Interviewer: The target is a terminase from a viral metagenome. What is its site like?

Designer: Mostly helical, a hydrophobic surface bordered by charged residues. The structures and binding effects I describe are all predictions, not measurements.

Interviewer: The target sequence is MSELKTTPAGLTPVECISRTTRPSRYISGMGTLTWTPKADYPDEEGQPRRIEWLKDAKEIEYLLRAYSPPVFRVAHDLVQQAHDQAVVGYVQSAVERLLQGRQILAQDSRVDALLKNIETLVARVDALESKPRRRATRTEDES

The starting design, a two-helix minibinder of 63 residues, is SEEMKKRIIEMLADLLSKLPKLTSVYLKGPAARQRAYDMADDMYDDMDELSAAIDAYEEEEAQ

Structure prediction before any mutation:
């Protein structure tokens, strides 16, 4: 079942997929949206996608159904991407809070052990983020 | 895989989300300290799962 996903900010990326329709729509609180190409959102060929970020679920549902053939779709890849970025941001903030506020908890040996183990896991995950991926295309293991 | 790395980051986020709860219980004082330790023990299970996921990712990358 496909369900409408929102980003952590409650916004949904709605893409204009029609090559002939030039939509222009007033959205309360956001002004007039025109789905102009956005360089920040390239497709697989590098061409800018026509994306607007909407909040109102009823408006989004209307746009998805209003046209035949369809003019709009949800850019689900951008929903997932925004979710992943928000999780990374939360982790970064949570790690900073852990490092800044650990002094009282570190006085208890059992809690200190937990915190040290968490810090080790954080460092391992950070190392995964920093390393380039190399193995999927290499054939040089000859032994 | 990229999915494995995304899952690992989500597991870490979930683990870190439990620290404020543990801190609150711990700071209530000595009477609540055993509850904080029980929470810490539960978190070790989550940490084992996370460590295993990281191990699996690192093993895949080494291939």
């Amino acid at each position: 079942m496909s369900e409408l996903k929102t980003t952590p900010a409650g916004l949904t990326p709605v893409e204009c997929i029609s090559r002939t329709t030039r939509p222009s729509r007033y959205i309360s609180g956001m002004g007039t949206l025109t789905w102009t190409p956005k360089a920040d959102y390239p497709d697989e060929e590098g061409q800018p996608r026509r994306i607007e970020w909407l909040k109102d679920a009823k408006e989004i549902e209307y746009l998805l159904r209003a046209y035949s053939p369809p003019v709009f779709r949800v850019a689900h890849d951008l929903v997932q991407q925004a979710h992943d970025q928000a999780v990374v941001g939360y982790v970064q903030s949570a790690v900073e809070r852990l490092l800044q506020g650990r002094q009282i908890l570190a006085q208890d040996s059992r809690v200190d052990a937990l915190l040290k183990n968490i810090e080790t896991l954080v460092a391992r995950v950070d190392a995964l983020e920093s390393k380039p991926r190399r193995r999927a295309t290499r054939t040089e293991d000859e032994s | 895989s990229e999915e494995m790395k995304k899952r690992i980051i989500e597991m870490l986020a979930d683990l870190l989300s439990k620290l404020p709860k543990l801190t609150s219980v711990y700071l209530k004082g000595p009477a609540a300290r055993q509850r904080a330790y029980d929470m810490a023990d539960d978190m070790y299970d989550d940490m084992d799962e996370l460590s295993a996921a990281i191990d699996a990712y690192e093993e895949e990358e080494a291939q």

Residues we mention from 80 upward are the target's, and the rest are the binder's. What changes first?

Designer: Ile9→Tyr and Glu10→Arg, in helix 1. Ile9 touches Val88, while Glu10 hydrogen-bonds to His83 near the like-charged Asp84. Predicted affinity increases, so this becomes the baseline, the best design so far, which new designs build on and are compared with. Tyr9 adds Val91, Val125 and a hydrogen bond to Glu129, and Arg10 forms a salt bridge with Asp84. Either broader packing or relieved repulsion could be responsible.

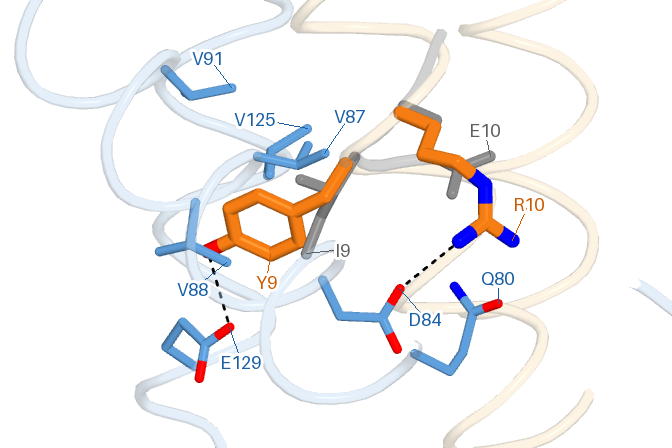
Ile9→Tyr and Glu10→Arg near Asp84, Val88 and Glu129, with old side chains gray, new ones orange and target residues blue. Only one of the repeated predictions is pictured each time, with dashes for its possible hydrogen bonds; a bond that most other predictions lack is treated as absent in the text.

Interviewer: What about Leu16→Asp?

Designer: Leu16 rests against Val91 and Ala94. The design is expected to be a far weaker binder. Asp16 keeps only Val91, and Lys6 loses its salt bridge to Asp84. Burying a charge among nonpolar groups is probably the main cost.

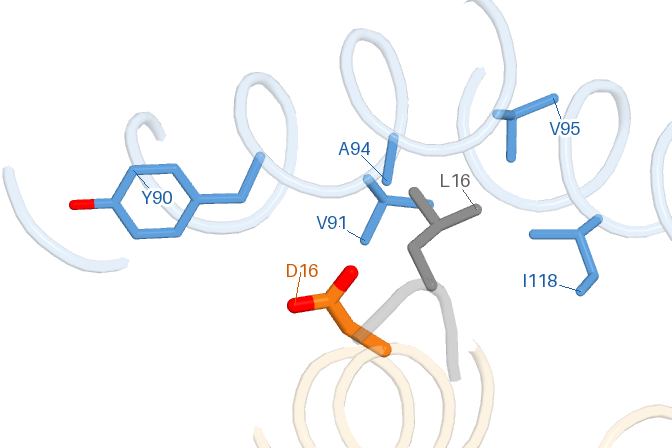
Leu16→Asp beside target Val91 and Ala94.

Interviewer: And Leu22→Phe with Tyr57→Asp?

Designer: Leu22 grazes Leu114, and Tyr57, in helix 2, covers Leu128. The pair is computed to be unfavorable. Phe22 engages Val111 and Leu114, but Asp57 scarcely reaches Leu128, and salt bridges to Glu129 and Arg110 disappear. Uncovering Leu128 may outweigh the added packing, though neither substitution is isolated.

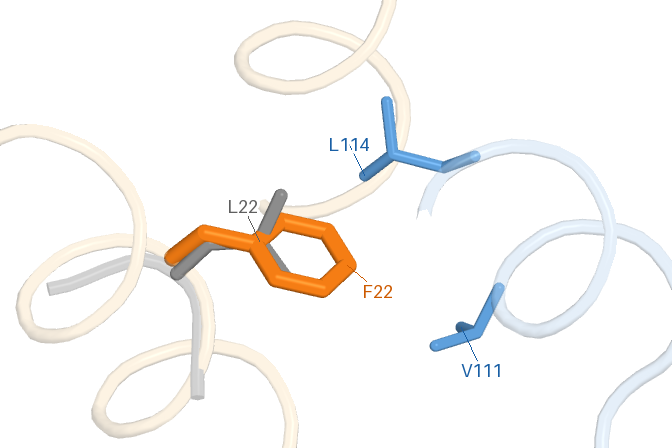
Leu22→Phe beside target Val111 and Leu114.

Interviewer: How do Tyr37→Phe and Asp55→Pro fare?

Designer: Both lie in helix 2, where Tyr37 hydrogen-bonds to Asp108 and Asp55 pairs with Arg124. The result is a predicted loss. Phe37 keeps the ring contacts without the hydrogen bond, and Arg124 loses its salt bridges to both position 55 and Glu58. Proline may also strain the helix.

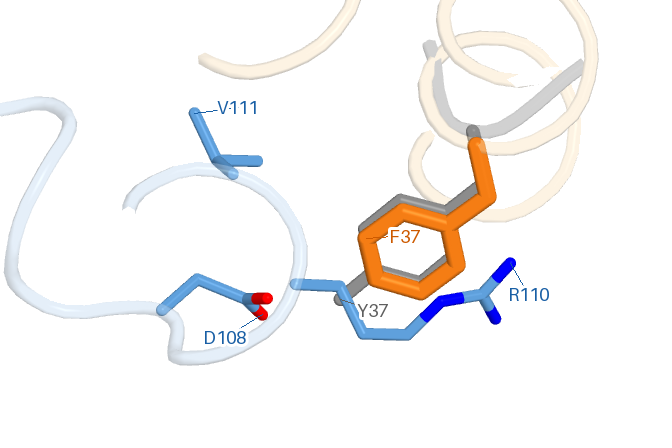
Tyr37→Phe near target Asp108 and Arg110.

Interviewer: What does Leu15→Met do?

Designer: Leu15 only brushes Ile118 and Leu121. Predicted affinity is about the same, so leucine stays. Methionine sits closer to both, but Tyr44 slips off Asn117, perhaps offsetting that.

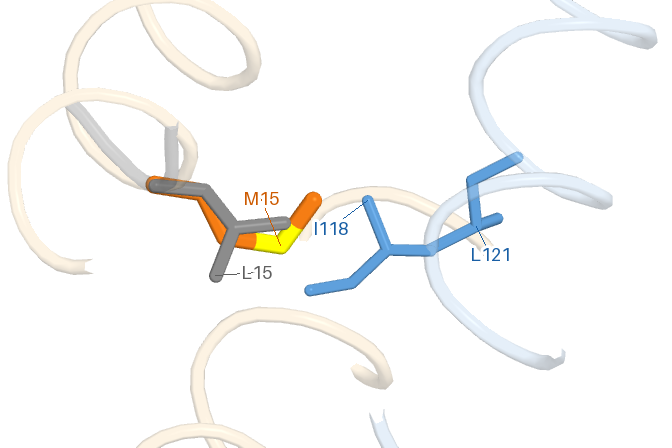
Leu15→Met with target Ile118 and Leu121.

Interviewer: And Thr23→Ile?

Designer: Thr23 lies against Leu105. Predicted affinity decreases. Isoleucine touches the same residue, so the contacts don't explain why.

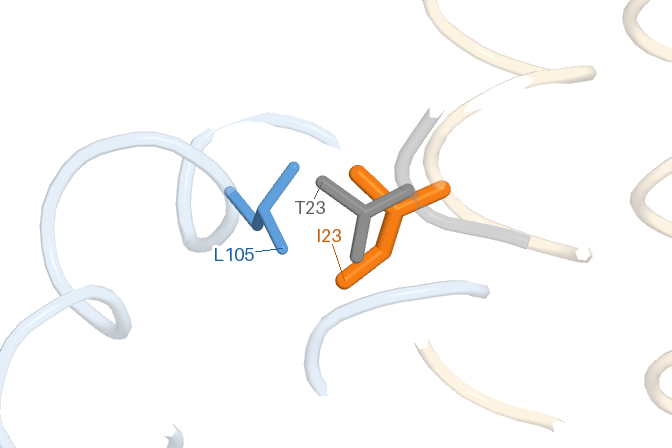
Thr23→Ile beside target Leu105.

Interviewer: What happens with Pro20→Glu?

Designer: Pro20, in helix 1, has no lasting hold on the target. This design is expected to be a stronger binder and becomes the baseline. Glu20 hydrogen-bonds to Tyr90 and forms a salt bridge with Arg97, although Tyr44 loses its hydrogen bonds. The new polar contacts probably help, and removing proline may steady the helix.

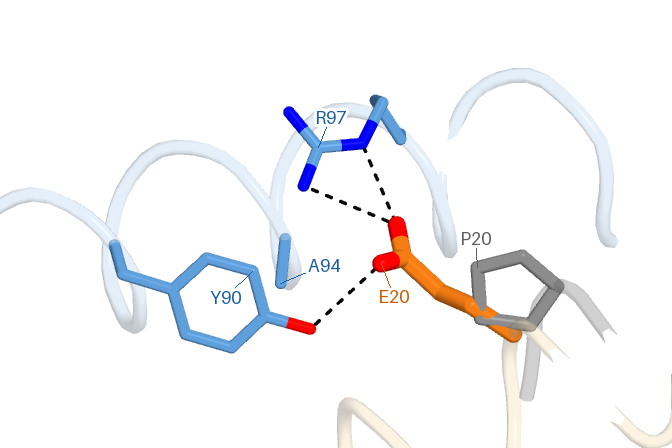
Pro20→Glu near target Tyr90 and Arg97.

Interviewer: How about Ser17→Tyr?

Designer: Ser17 touches Tyr90 and makes a backbone hydrogen bond with it. The substitution is computed to be neutral and isn't kept. Tyrosine makes the same contacts, suggesting its ring adds little.

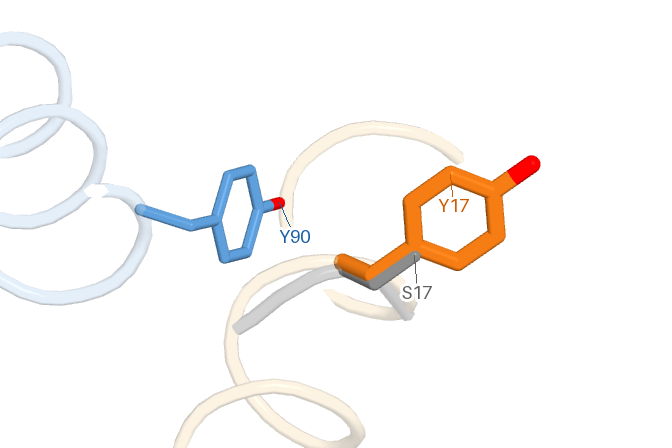
Ser17→Tyr beside target Tyr90.

Interviewer: And Tyr9→Met with Ala62→Gln?

Designer: Tyr9 contacts Val88 and Val125 and hydrogen-bonds to Glu129, while Ala62 has no regular partner. Predicted affinity holds level, and the baseline stands. Met9 nestles among Val87, Val88, Val91 and Val125, and Gln62 just skims Arg134. Nonpolar contact may compensate for the missing hydrogen bond.

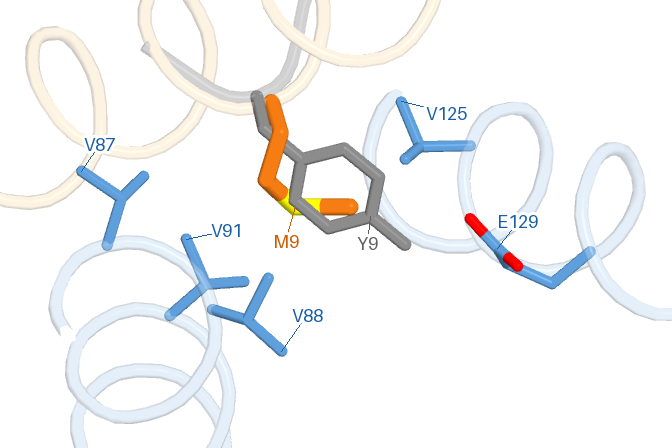
Tyr9→Met among target Val87, Val88, Val91 and Val125.

Interviewer: What if Tyr9→Ile accompanies Thr23→Ile?

Designer: Tyr9 has those same partners, and Thr23 meets Leu105. There is no clear predicted change, so neither is adopted. Ile9 retains only Val88, and Ile23 still meets Leu105. Given the earlier predicted loss for Thr23→Ile, new contacts from Leu19 to Leu114 and Met47 to Ile118 might be compensating.

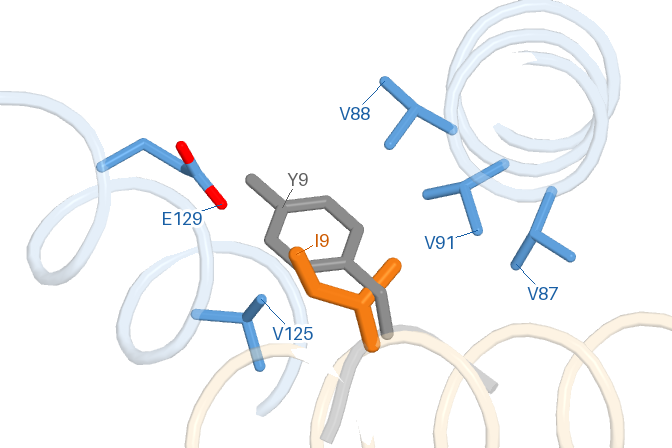
Tyr9→Ile near target Val88, Val125 and Glu129.

Interviewer: What comes of Ile8→Leu and Met47→Leu?

Designer: Ile8 touches Val125 and Leu128, and Met47 spans Leu114, Asn117 and Leu121. The design is expected to bind about equally well and is set aside. Leu8 has only a glancing contact with Leu128, and Leu47 loses Leu114, so this packing seems to have some slack.

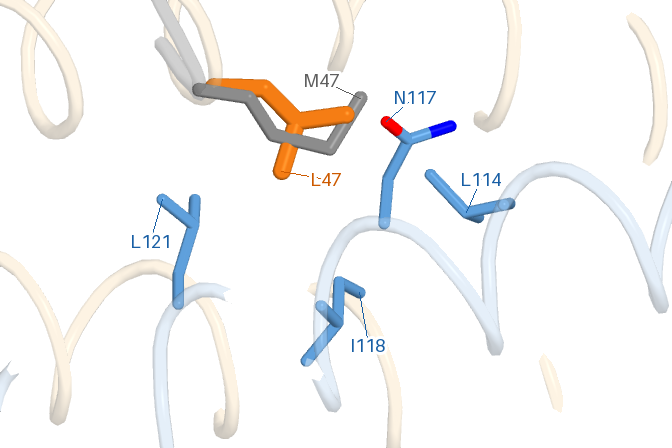
Met47→Leu near target Leu114, Asn117 and Leu121.

Interviewer: And Asp41→Glu?

Designer: Asp41, in helix 2, forms a salt bridge with Arg110. Computed binding is essentially unchanged, and aspartate stays. Glutamate loses the bridge, which may be worth little because water competes for both charges.

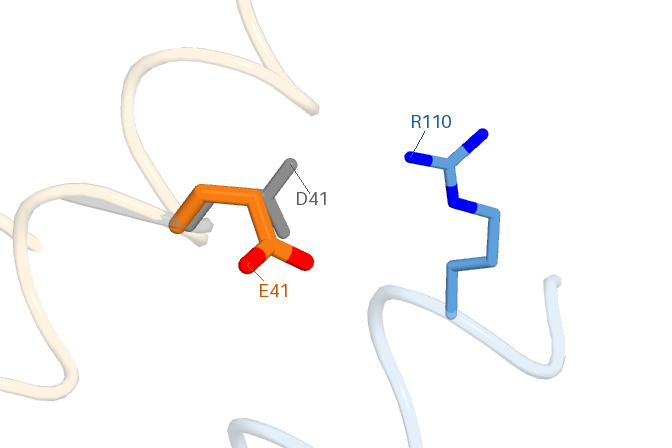
Asp41→Glu with target Arg110.

Interviewer: What about Lys5→Val?

Designer: Lys5, early in helix 1, pairs with Glu129. Predicted affinity is similar, leaving the baseline in place. Valine finds no stable partner, so this bridge also looks dispensable.

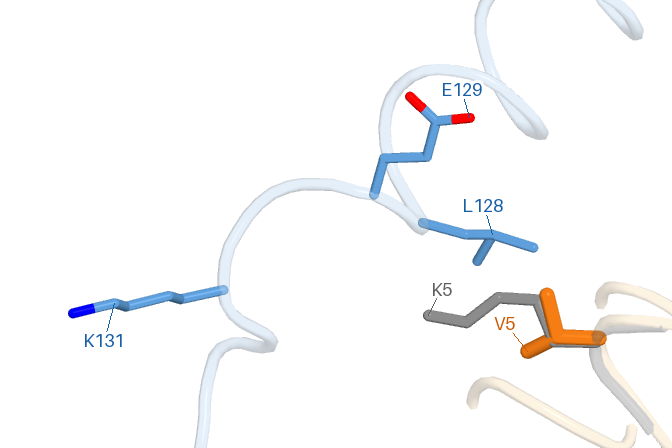
Lys5→Val with target Leu128 and Glu129.

Interviewer: How do Leu12→Gln and Ser51→Lys turn out?

Designer: Leu12 sits among Val91, Val122 and Val125, and Ser51 hydrogen-bonds to Arg124. Together they give a predicted loss. Gln12 gives up Val122, and Lys51 trades the hydrogen bond for contact with Leu121. A polar amide among valines could be costly, as could a positive charge near Arg124.

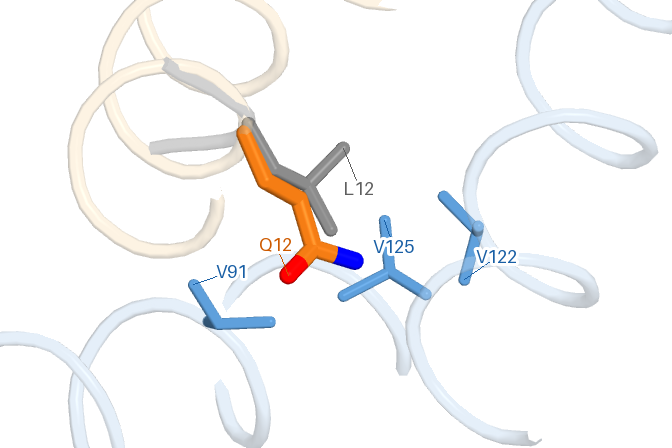
Leu12→Gln among target Val91, Val122 and Val125.

Interviewer: And Ala13→Tyr?

Designer: Ala13 lies against Tyr90. The design is expected to be a weaker binder. Tyrosine keeps that contact and adds Val87, so the contacts alone don't account for it. The larger ring may be awkward to accommodate.

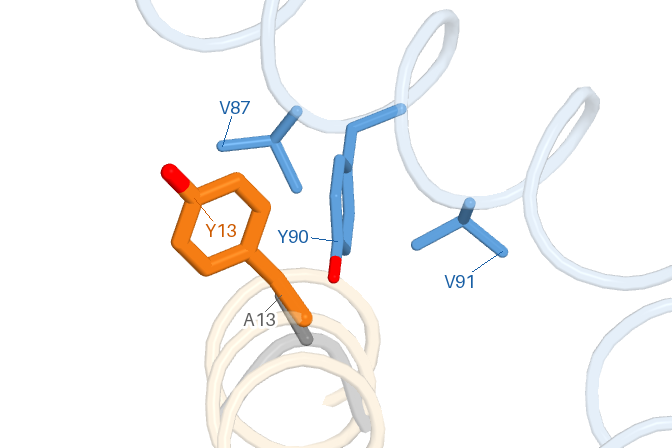
Ala13→Tyr beside target Val87 and Tyr90.

Interviewer: What does Lys5→Arg do?

Designer: Lys5 has its salt bridge to Glu129. The swap is computed to be neutral, and lysine remains. Arginine preserves the bridge, but since valine fares similarly without it, the position appears tolerant.

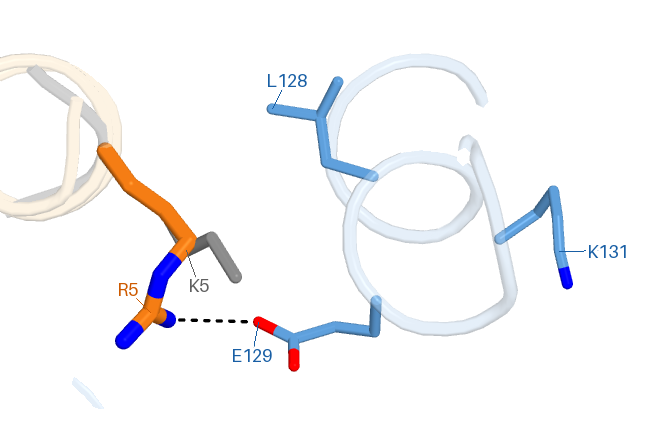
Lys5→Arg with target Leu128 and Glu129.

Interviewer: How about Ser17→Arg with Tyr26→Phe?

Designer: Ser17 contacts Tyr90, while Tyr26 touches Leu105 and Val111 and hydrogen-bonds to Asp108. Predicted affinity hardly moves, and neither is kept. Arg17 preserves the Tyr90 contacts, and Phe26 loses only the hydrogen bond, suggesting the hydroxyl contributes little.

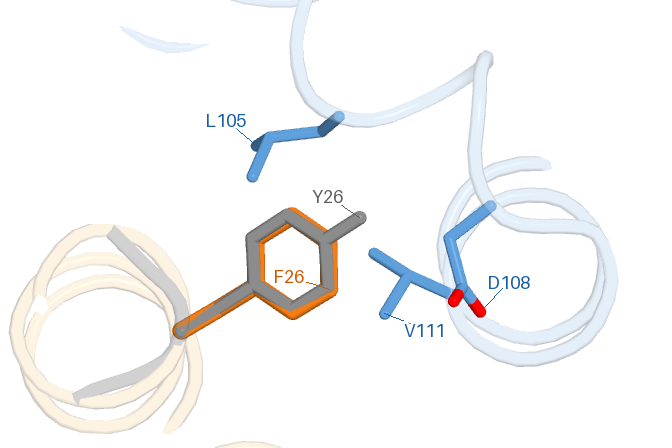
Tyr26→Phe near target Leu105, Asp108 and Val111.

Interviewer: And Glu20→Asp?

Designer: Glu20 engages Tyr90 and Arg97. Expected binding is comparable, so glutamate stays. Aspartate keeps both the hydrogen bond and the salt bridge, so either length apparently serves.

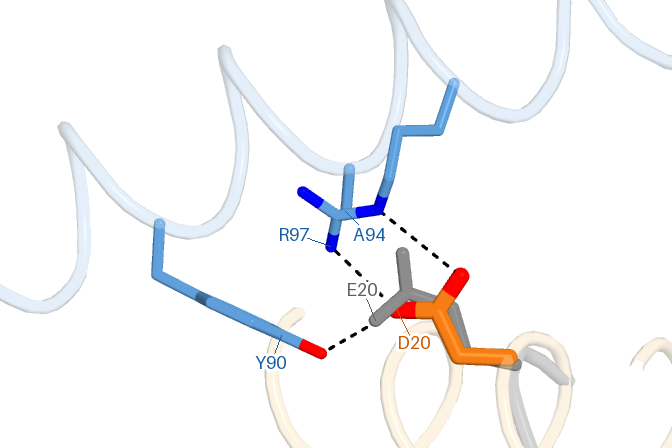
Glu20→Asp near target Tyr90 and Arg97.

Interviewer: Which design is best overall?

Designer: The one carrying Ile9→Tyr, Glu10→Arg and Pro20→Glu, which is expected to be a far stronger binder than the start. Its sequence is SEEMKKRIYRMLADLLSKLEKLTSVYLKGPAARQRAYDMADDMYDDMDELSAAIDAYEEEEAQ

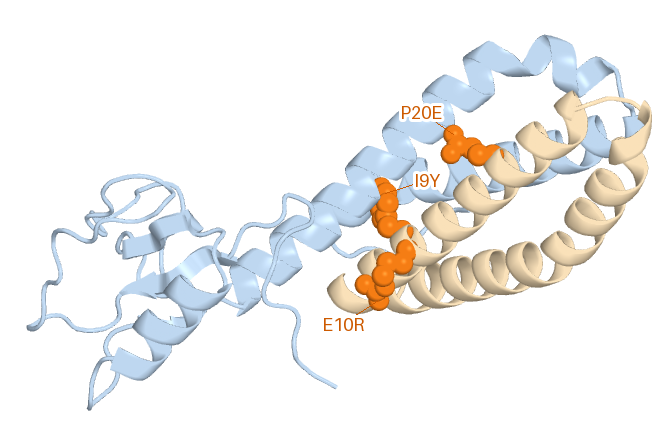
The final complex, with the target pale blue, the binder pale orange and the substituted side chains as orange spheres.

Interviewer: So what does this target want from a binder?

Designer: The predictions favor a hydrophobic face across both helices. Leu12, Leu16 and Leu19 meet the surface around Val91 and Ile118, while Met43, Tyr44, Met47, Leu50, Ile54 and Tyr57 follow the target from Leu114 to Leu128. The case for a nonpolar side chain is clearest at 16.

Around that face, they favor an acidic residue at 20, facing Tyr90 and Arg97. Tyr9 and Arg10 are favored as a pair, though Arg10 has no steady contact in the final model, and methionine or isoleucine seems acceptable at 9. Positions 5 and 17 are permissive, 41 takes either acid, and 26 appears to accept a ring without its hydroxyl.

They argue against aspartate at 16 and a bulky ring at 13, and give no reason to replace Thr23 with isoleucine. Less certainly, since these substitutions come in pairs, they favor keeping hydrophobic bulk at 12 and 57, preserving the polar contacts of helix 2 with Asp108 and Arg124, and keeping proline out of that helix.